What a nanobody needs to hold a tryptophan and charge patch on a DUF488 protein

What does the binder cover on its target? The target is a DUF488 domain-containing protein from Burkholderiales, and the binder is a nanobody, a single antibody domain of 116 residues. It sits on a patch where an exposed loop, rich in aromatic and polar side chains, runs into a helix that carries charges of both signs. Every structure described here, and every gain, loss or neutral result, is a computed estimate rather than a measurement.

The target sequence: MSNLGNKRPMISIRRAYEDPSVDDGYRVLVDRLWPRGRSKGSLKLDQWARELAPTDELRKWFAHDPQHWEVFQQRYRSELTEAEKLQLMQLLLANAAGRPITLVYGAKDEQHNQAVVLREVMSKLHLKITKILVAASSAMMAIFHVTPTAAIQLAISELRNSGYARRRICC

The starting nanobody: EVQLQASGGGLVQAGGSLRLSCAASRSISSLNYLGWYRQAPGKQRELVASISSGDMETYPDSVKGRFAISRDNAENTVYLQMNSLKPEDTAVYYCNTVDEDGRDFWGQGTQVTVSS

Which residues meet in the starting model? Numbers simply count along each chain, not by an antibody scheme. From the first binding loop (CDR1), Asn32 lies against target Trp34, and Tyr33 against target Trp48 and Arg50. From the second (CDR2), Ser52 hydrogen-bonds to the backbone of target Trp48, Ser53 touches target Leu45 and Met56 touches target Gln47. From the third (CDR3), Val98 rests on target Trp48, Asn96 hydrogen-bonds to target Arg50, and Asp104 forms a salt bridge with that same arginine. Framework residues Tyr37 and Leu47 both meet target Glu51. This design is the first incumbent, the one each variant must beat.

What happens if the acid facing target Arg50 grows longer, with D104E in CDR3? The variant is predicted to leave binding about unchanged, and the incumbent stays. Glu104 keeps the salt bridge with target Arg50, although the modelled pose shifts and the binder's Tyr59 now touches target Arg168. Probably the negative charge matters more here than the exact length.

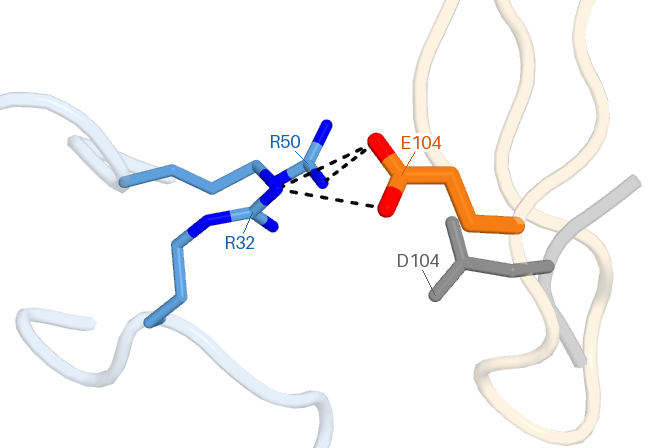
Close-up of D104E, with the old side chain in gray, the new one in orange and target residues Arg32 and Arg50 in blue. Only one of the repeated predictions is pictured each time, with dashes for its possible hydrogen bonds; the discussion ignores those that don't recur across predictions.

Does the tyrosine near the end of CDR2 matter, if Y59Q swaps it for a smaller, uncharged polar residue? Binding is predicted to stay about level, so the incumbent is kept. Tyr59 has no lasting contact with the target in the incumbent, which may be why its ring can be spared. The variant's own pose is too uncertain to read.

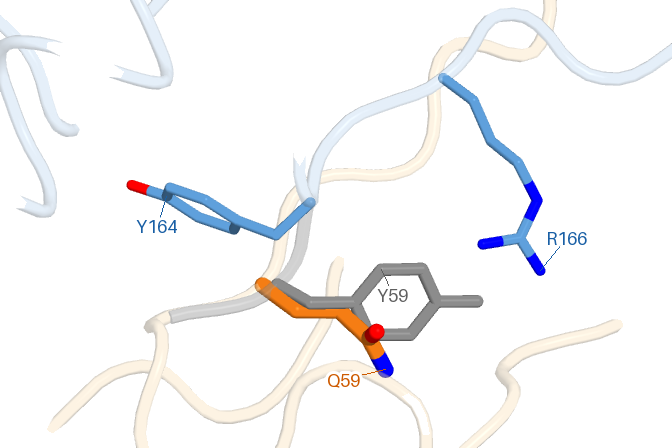
Close-up of Y59Q laid onto the earlier design's pose, with target residues Tyr164 and Arg166.

Can histidines replace two nonpolar residues at once, Met56 in CDR2 and Val98 in CDR3, as M56H/V98H? This pair is predicted to diminish binding, and the incumbent remains. Met56 had been touching target Gln47, and Val98 target Trp48; no reliable placement emerges for either histidine. Histidine is larger and more polar than valine, so it may suit the face of Trp48 less well, but the two replacements cannot be told apart.

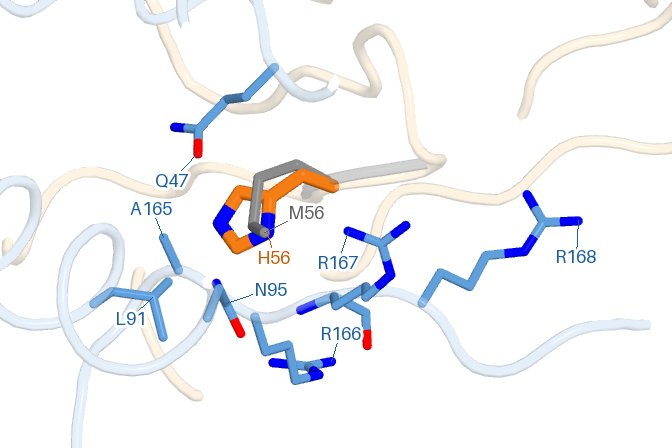
Close-up of M56H laid onto the earlier design's pose, with target residues including Gln47, Leu91 and Asn95.

What if CDR1 gains an aromatic ring while CDR2 gains a charge, as N32Y/G54D? The variant is predicted to diminish binding and is not carried forward. Asn32 had rested on target Trp34, while Gly54 only grazed target Asp46. An aspartate facing that acid could be repelled, though this pair alone cannot say which replacement costs more.

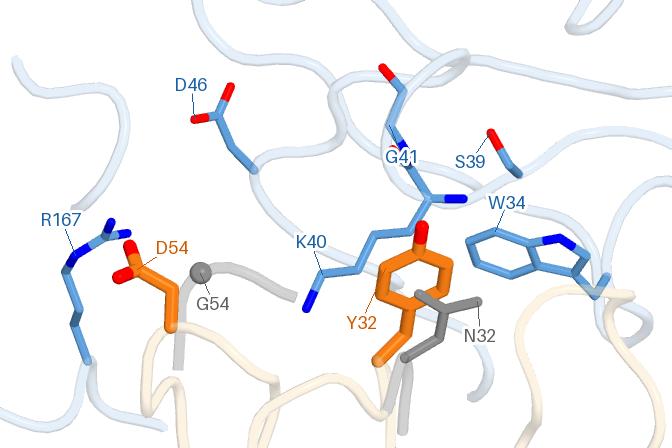
Close-up of N32Y and G54D laid onto the earlier design's pose, with target residues including Trp34, Lys40 and Asp46.

And N32Y by itself, with Gly54 left alone? It too is predicted to diminish binding, so the incumbent holds. The tyrosine is therefore enough to cause a loss without the aspartate. One might expect a ring to stack well on target Trp34, but the model finds no dependable pose for it; perhaps the spot favors something as compact as asparagine.

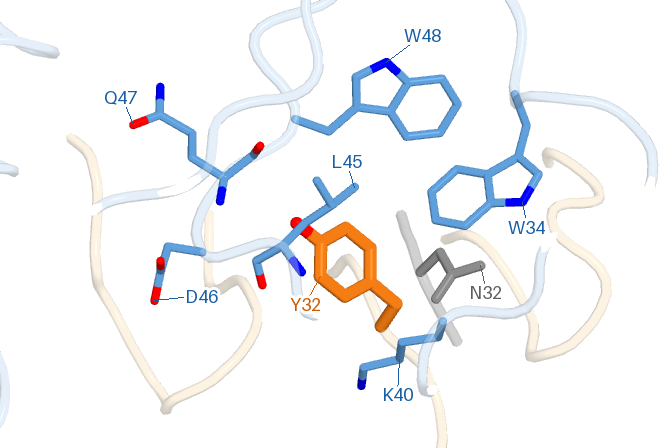
Close-up of N32Y, with target residues including Trp34, Lys40 and Trp48.

Would a greasy residue beside a basic one serve CDR1 better, as N32L/Y33K? Predicted binding is diminished, and the incumbent stands. Asn32 gives up its place on target Trp34, and Tyr33 its place on target Trp48 and Arg50, with nothing trustworthy modelled instead. A lysine near Arg50 sets positive against positive, a likely part of the cost, but the variant does not separate the two changes.

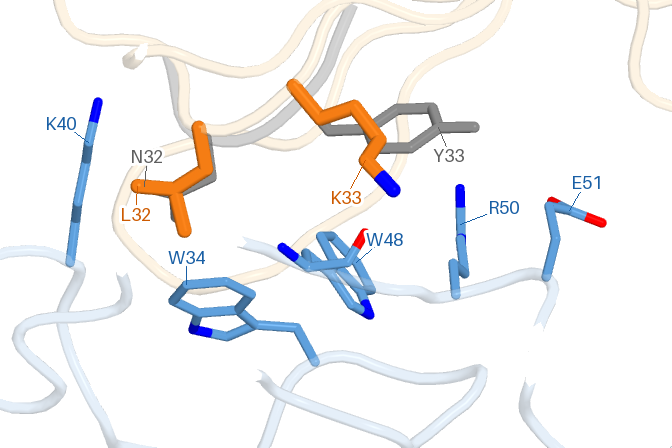
Close-up of N32L and Y33K laid onto the earlier design's pose, with target residues including Trp34, Trp48 and Arg50.

Can a CDR3 residue that makes no lasting contact be turned into a large aromatic, as D101F? This replacement is predicted to diminish binding, so it is dropped. Asp101 had no steady partner on the target, and Phe101 gains none that can be trusted. The contacts do not explain the loss.

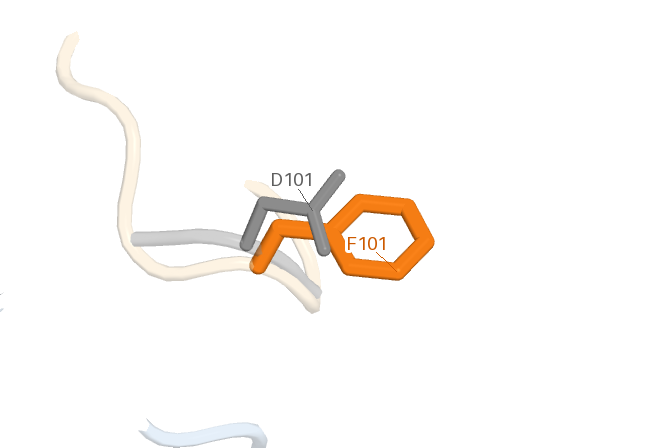
Close-up of D101F, with no target residue close enough to be drawn.

Could CDR2 reach further with a tyrosine and a lysine, as G54Y/T58K? The pair is predicted to diminish binding, and the incumbent is unchanged. Gly54 and Thr58 had made only marginal contact, with target Asp46 and Leu88 respectively. A charged lysine is a poor match for nonpolar Leu88, which may contribute, though the share owed to each replacement is unknown.

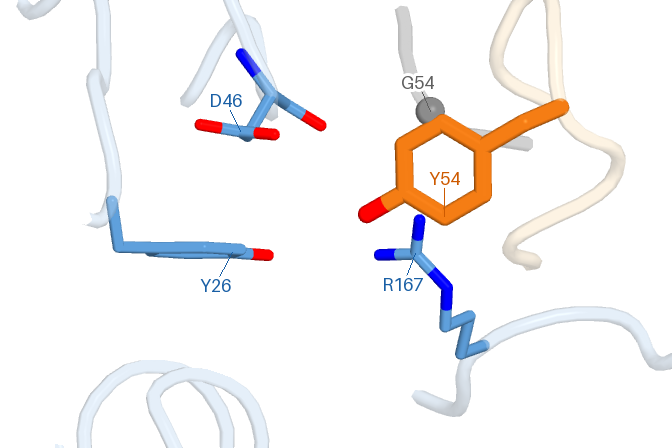
Close-up of G54Y laid onto the earlier design's pose, with target residues Tyr26, Asp46 and Arg167.

What does S52H do, where a small CDR2 serine meets target Trp48? It is predicted to diminish binding, leaving the incumbent in place. The serine side chain hydrogen-bonds to the backbone of Trp48 and also touches that residue. Histidine is bulkier and may lose this bond without making up for it; its modelled pose is too unsure to tell.

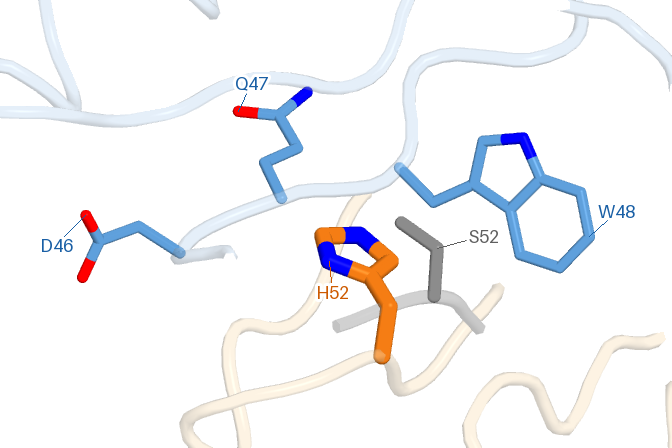
Close-up of S52H, with target residues Asp46, Gln47 and Trp48.

Suppose the acid facing target Arg50 becomes a base, while a CDR2 acid turns nonpolar, as D55I/D104K? Binding is predicted to be diminished, and the variant is set aside. Asp55 had no steady contact, whereas Asp104 held the salt bridge with Arg50. Lysine would probably replace that attraction with repulsion, in line with the neutral result for glutamate, although D55I may also play a part.

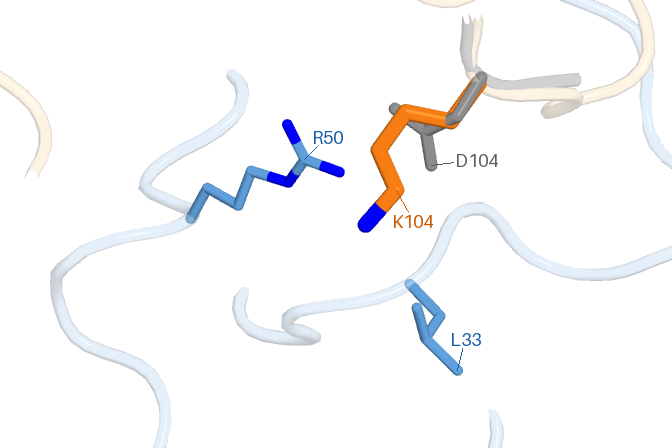
Close-up of D104K laid onto the earlier design's pose, with target residues Leu33 and Arg50.

If glutamine is tolerated at position 59, is arginine, as Y59R? No: this one is predicted to diminish binding, and the incumbent survives. Tyr59 makes no steady contact, but it lies in a region where the target shows arginines such as Arg166. Added positive charge may be unwelcome there, which would fit the neutral result for uncharged glutamine.

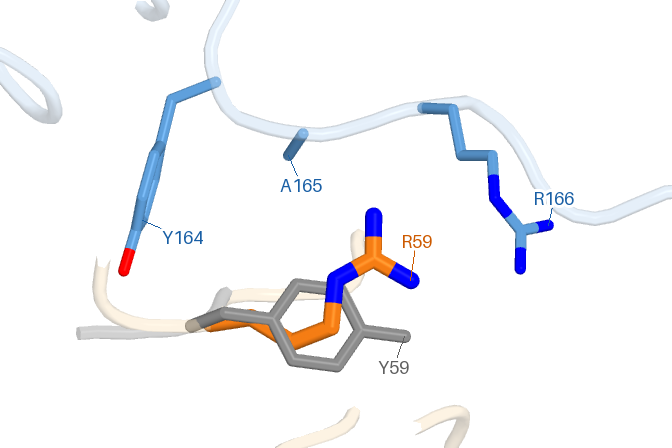
Close-up of Y59R, with target residues Tyr164, Ala165 and Arg166.

What follows when a CDR2 glutamate with no steady contact becomes nonpolar, as E57I? The variant is predicted to boost binding by a large margin and becomes the new incumbent. Neither Glu57 nor Ile57 holds a lasting contact with the target. The one recorded gain is elsewhere, where the binder's Asp61 now touches target Gln87. That is too little to account for so large an effect.

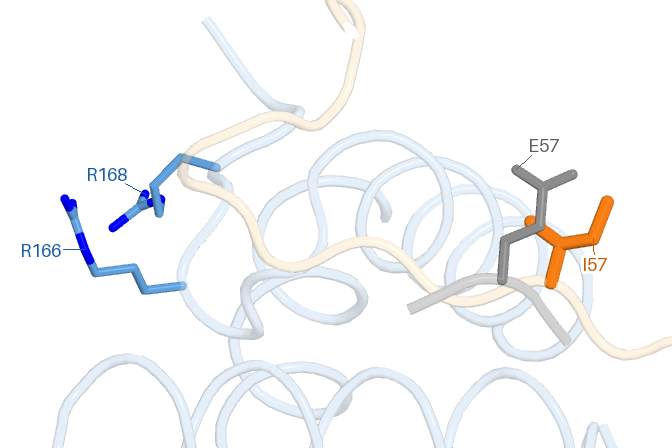
Close-up of E57I, with target residues Arg166 and Arg168.

With Ile57 in place, do two branched nonpolar side chains suit CDR1 and CDR3, as N32I/V98L? They are predicted to diminish binding severely, so the incumbent stays. Asn32 had been against target Trp34 and Val98 against target Trp48, and neither replacement has a dependable pose. Isoleucine lacks asparagine's polar group, and leucine is larger than valine; either could hurt, and nothing here separates them.

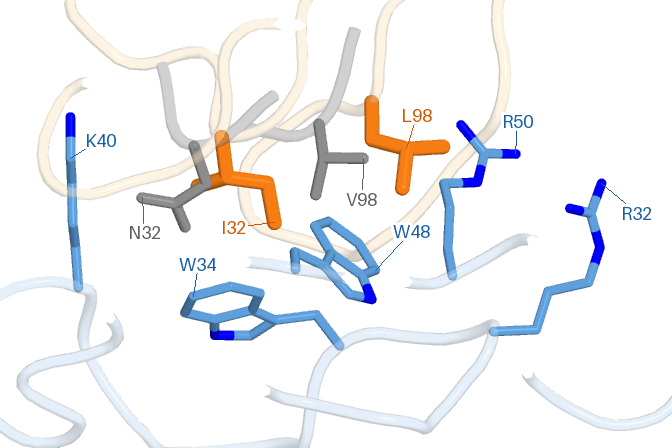
Close-up of N32I and V98L, with target residues including Trp34, Trp48 and Arg50.

Is shortening an acid in CDR3 harmless when the charge is kept, as E100D? It is predicted to diminish binding severely, and the change is not kept. Glu100 had only a faint touch on target Trp34 and Arg38. Aspartate's shorter reach might lose even that, but such weak contacts hardly explain the size of the drop.

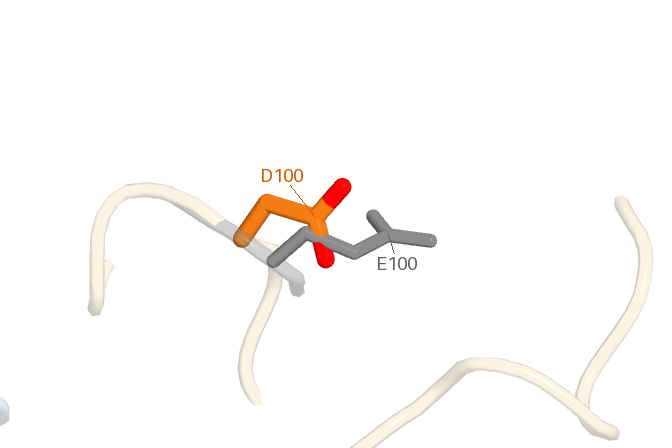
Close-up of E100D laid onto the earlier design's pose, with no target residue close enough to be drawn.

What if the long methionine in CDR2 is cut down to a small polar residue, as M56S? This variant is predicted to boost binding, and it takes over as incumbent. Met56 had touched target Gln47 and Asn95; Ser56 keeps only Gln47. Fewer contacts alongside a better prediction means the contacts do not supply the reason, though a small polar side chain does suit polar surroundings.

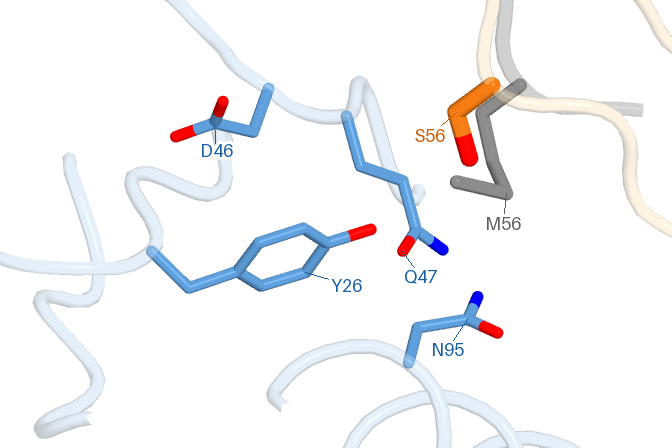
Close-up of M56S, with target residues Tyr26, Asp46, Gln47 and Asn95.

Can that serine then give way to a big aromatic, with a slightly larger residue in CDR3, as S56Y/V98I? The pair is predicted to diminish binding severely, and the incumbent keeps Ser56 and Val98. These had touched target Gln47 and Trp48. Both replacements add bulk, which may crowd the interface, but the blame cannot be divided.

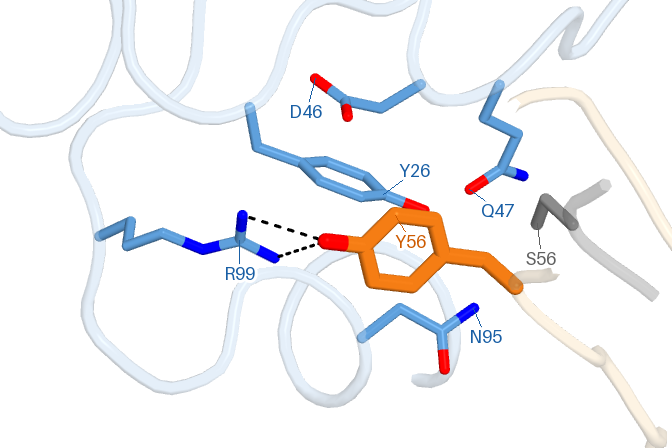
Close-up of S56Y, with target residues including Asp46, Gln47 and Asn95.

Would an acid in CDR1 profit from a nearby target lysine, as L31D? On the contrary, it is predicted to diminish binding severely, and the incumbent stands. Leu31 hydrogen-bonds to target Lys40 through its own backbone, not its side chain. Opposite charges ought to attract, so the contacts leave this loss unexplained.

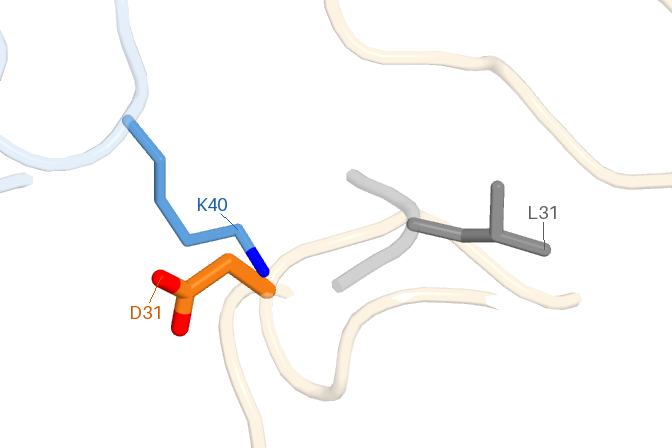
Close-up of L31D laid onto the earlier design's pose, with target residue Lys40.

What if CDR2 receives an aromatic and a greasy residue together, as S52Y/T58L? This variant is predicted to boost binding and becomes the incumbent. Ser52 had touched target Trp48 and bonded to its backbone; Tyr52 instead spreads over target Trp34, Leu45, Asp46, Gln47 and Trp48. Thr58 had barely met Gln47 and Leu88, while Leu58 settles on both and on Leu91. In exchange, the contacts of Leu31 with Lys40, Ser53 with Leu45 and Ser56 with Gln47 disappear. Broader aromatic and nonpolar contact probably outweighs these, but the two replacements were made together.

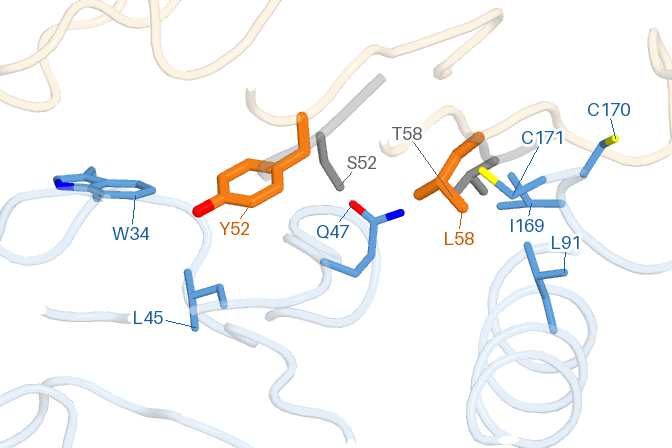
Close-up of S52Y and T58L, with target residues including Trp34, Leu45, Gln47 and Leu91.

Which design is best overall? It is this incumbent, carrying S52Y/M56S/E57I/T58L, and it is predicted to bind far better than the start. Its modelled interface is confident, with Ser56 now hydrogen-bonding to the backbone of target Asp46.

The final nanobody: EVQLQASGGGLVQAGGSLRLSCAASRSISSLNYLGWYRQAPGKQRELVASIYSGDSILYPDSVKGRFAISRDNAENTVYLQMNSLKPEDTAVYYCNTVDEDGRDFWGQGTQVTVSS

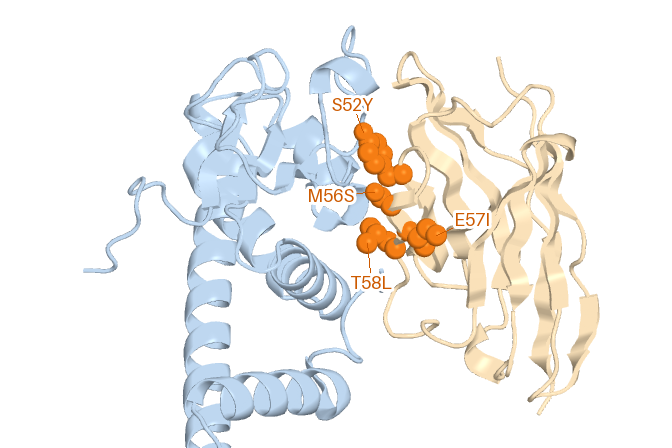
The whole final complex, with the target in pale blue, the binder in pale orange and the side chains that differ from the start as orange spheres.

So what does this target want from a binder? The predictions favor an acid at position 104 to pair with target Arg50: glutamate is tolerated, while the variant with lysine loses. They favor the compact, polar Asn32 beside target Trp34, since every variant replacing it loses, tyrosine even on its own. Val98 on target Trp48 also looks worth keeping, though its replacements were only tried alongside others. Tyr33, Asn96 and the framework pair Tyr37 and Leu47 complete the contacts with Trp48, Arg50 and Glu51.

In CDR2, the predictions favor a broad aromatic at 52 over the tryptophan loop and a nonpolar side chain at 58 against Leu88 and Leu91, with the caution that these two arrived together. Serine suits position 56 better than methionine, and isoleucine suits 57 better than glutamate, for reasons the contacts do not show.

What should be avoided? Positive charge at 59 is predicted to cost binding, and at 33 or 104 it appears only in losing pairs. Nor should a residue be treated as free to change because it touches little: D101F and E100D are both predicted to weaken the complex.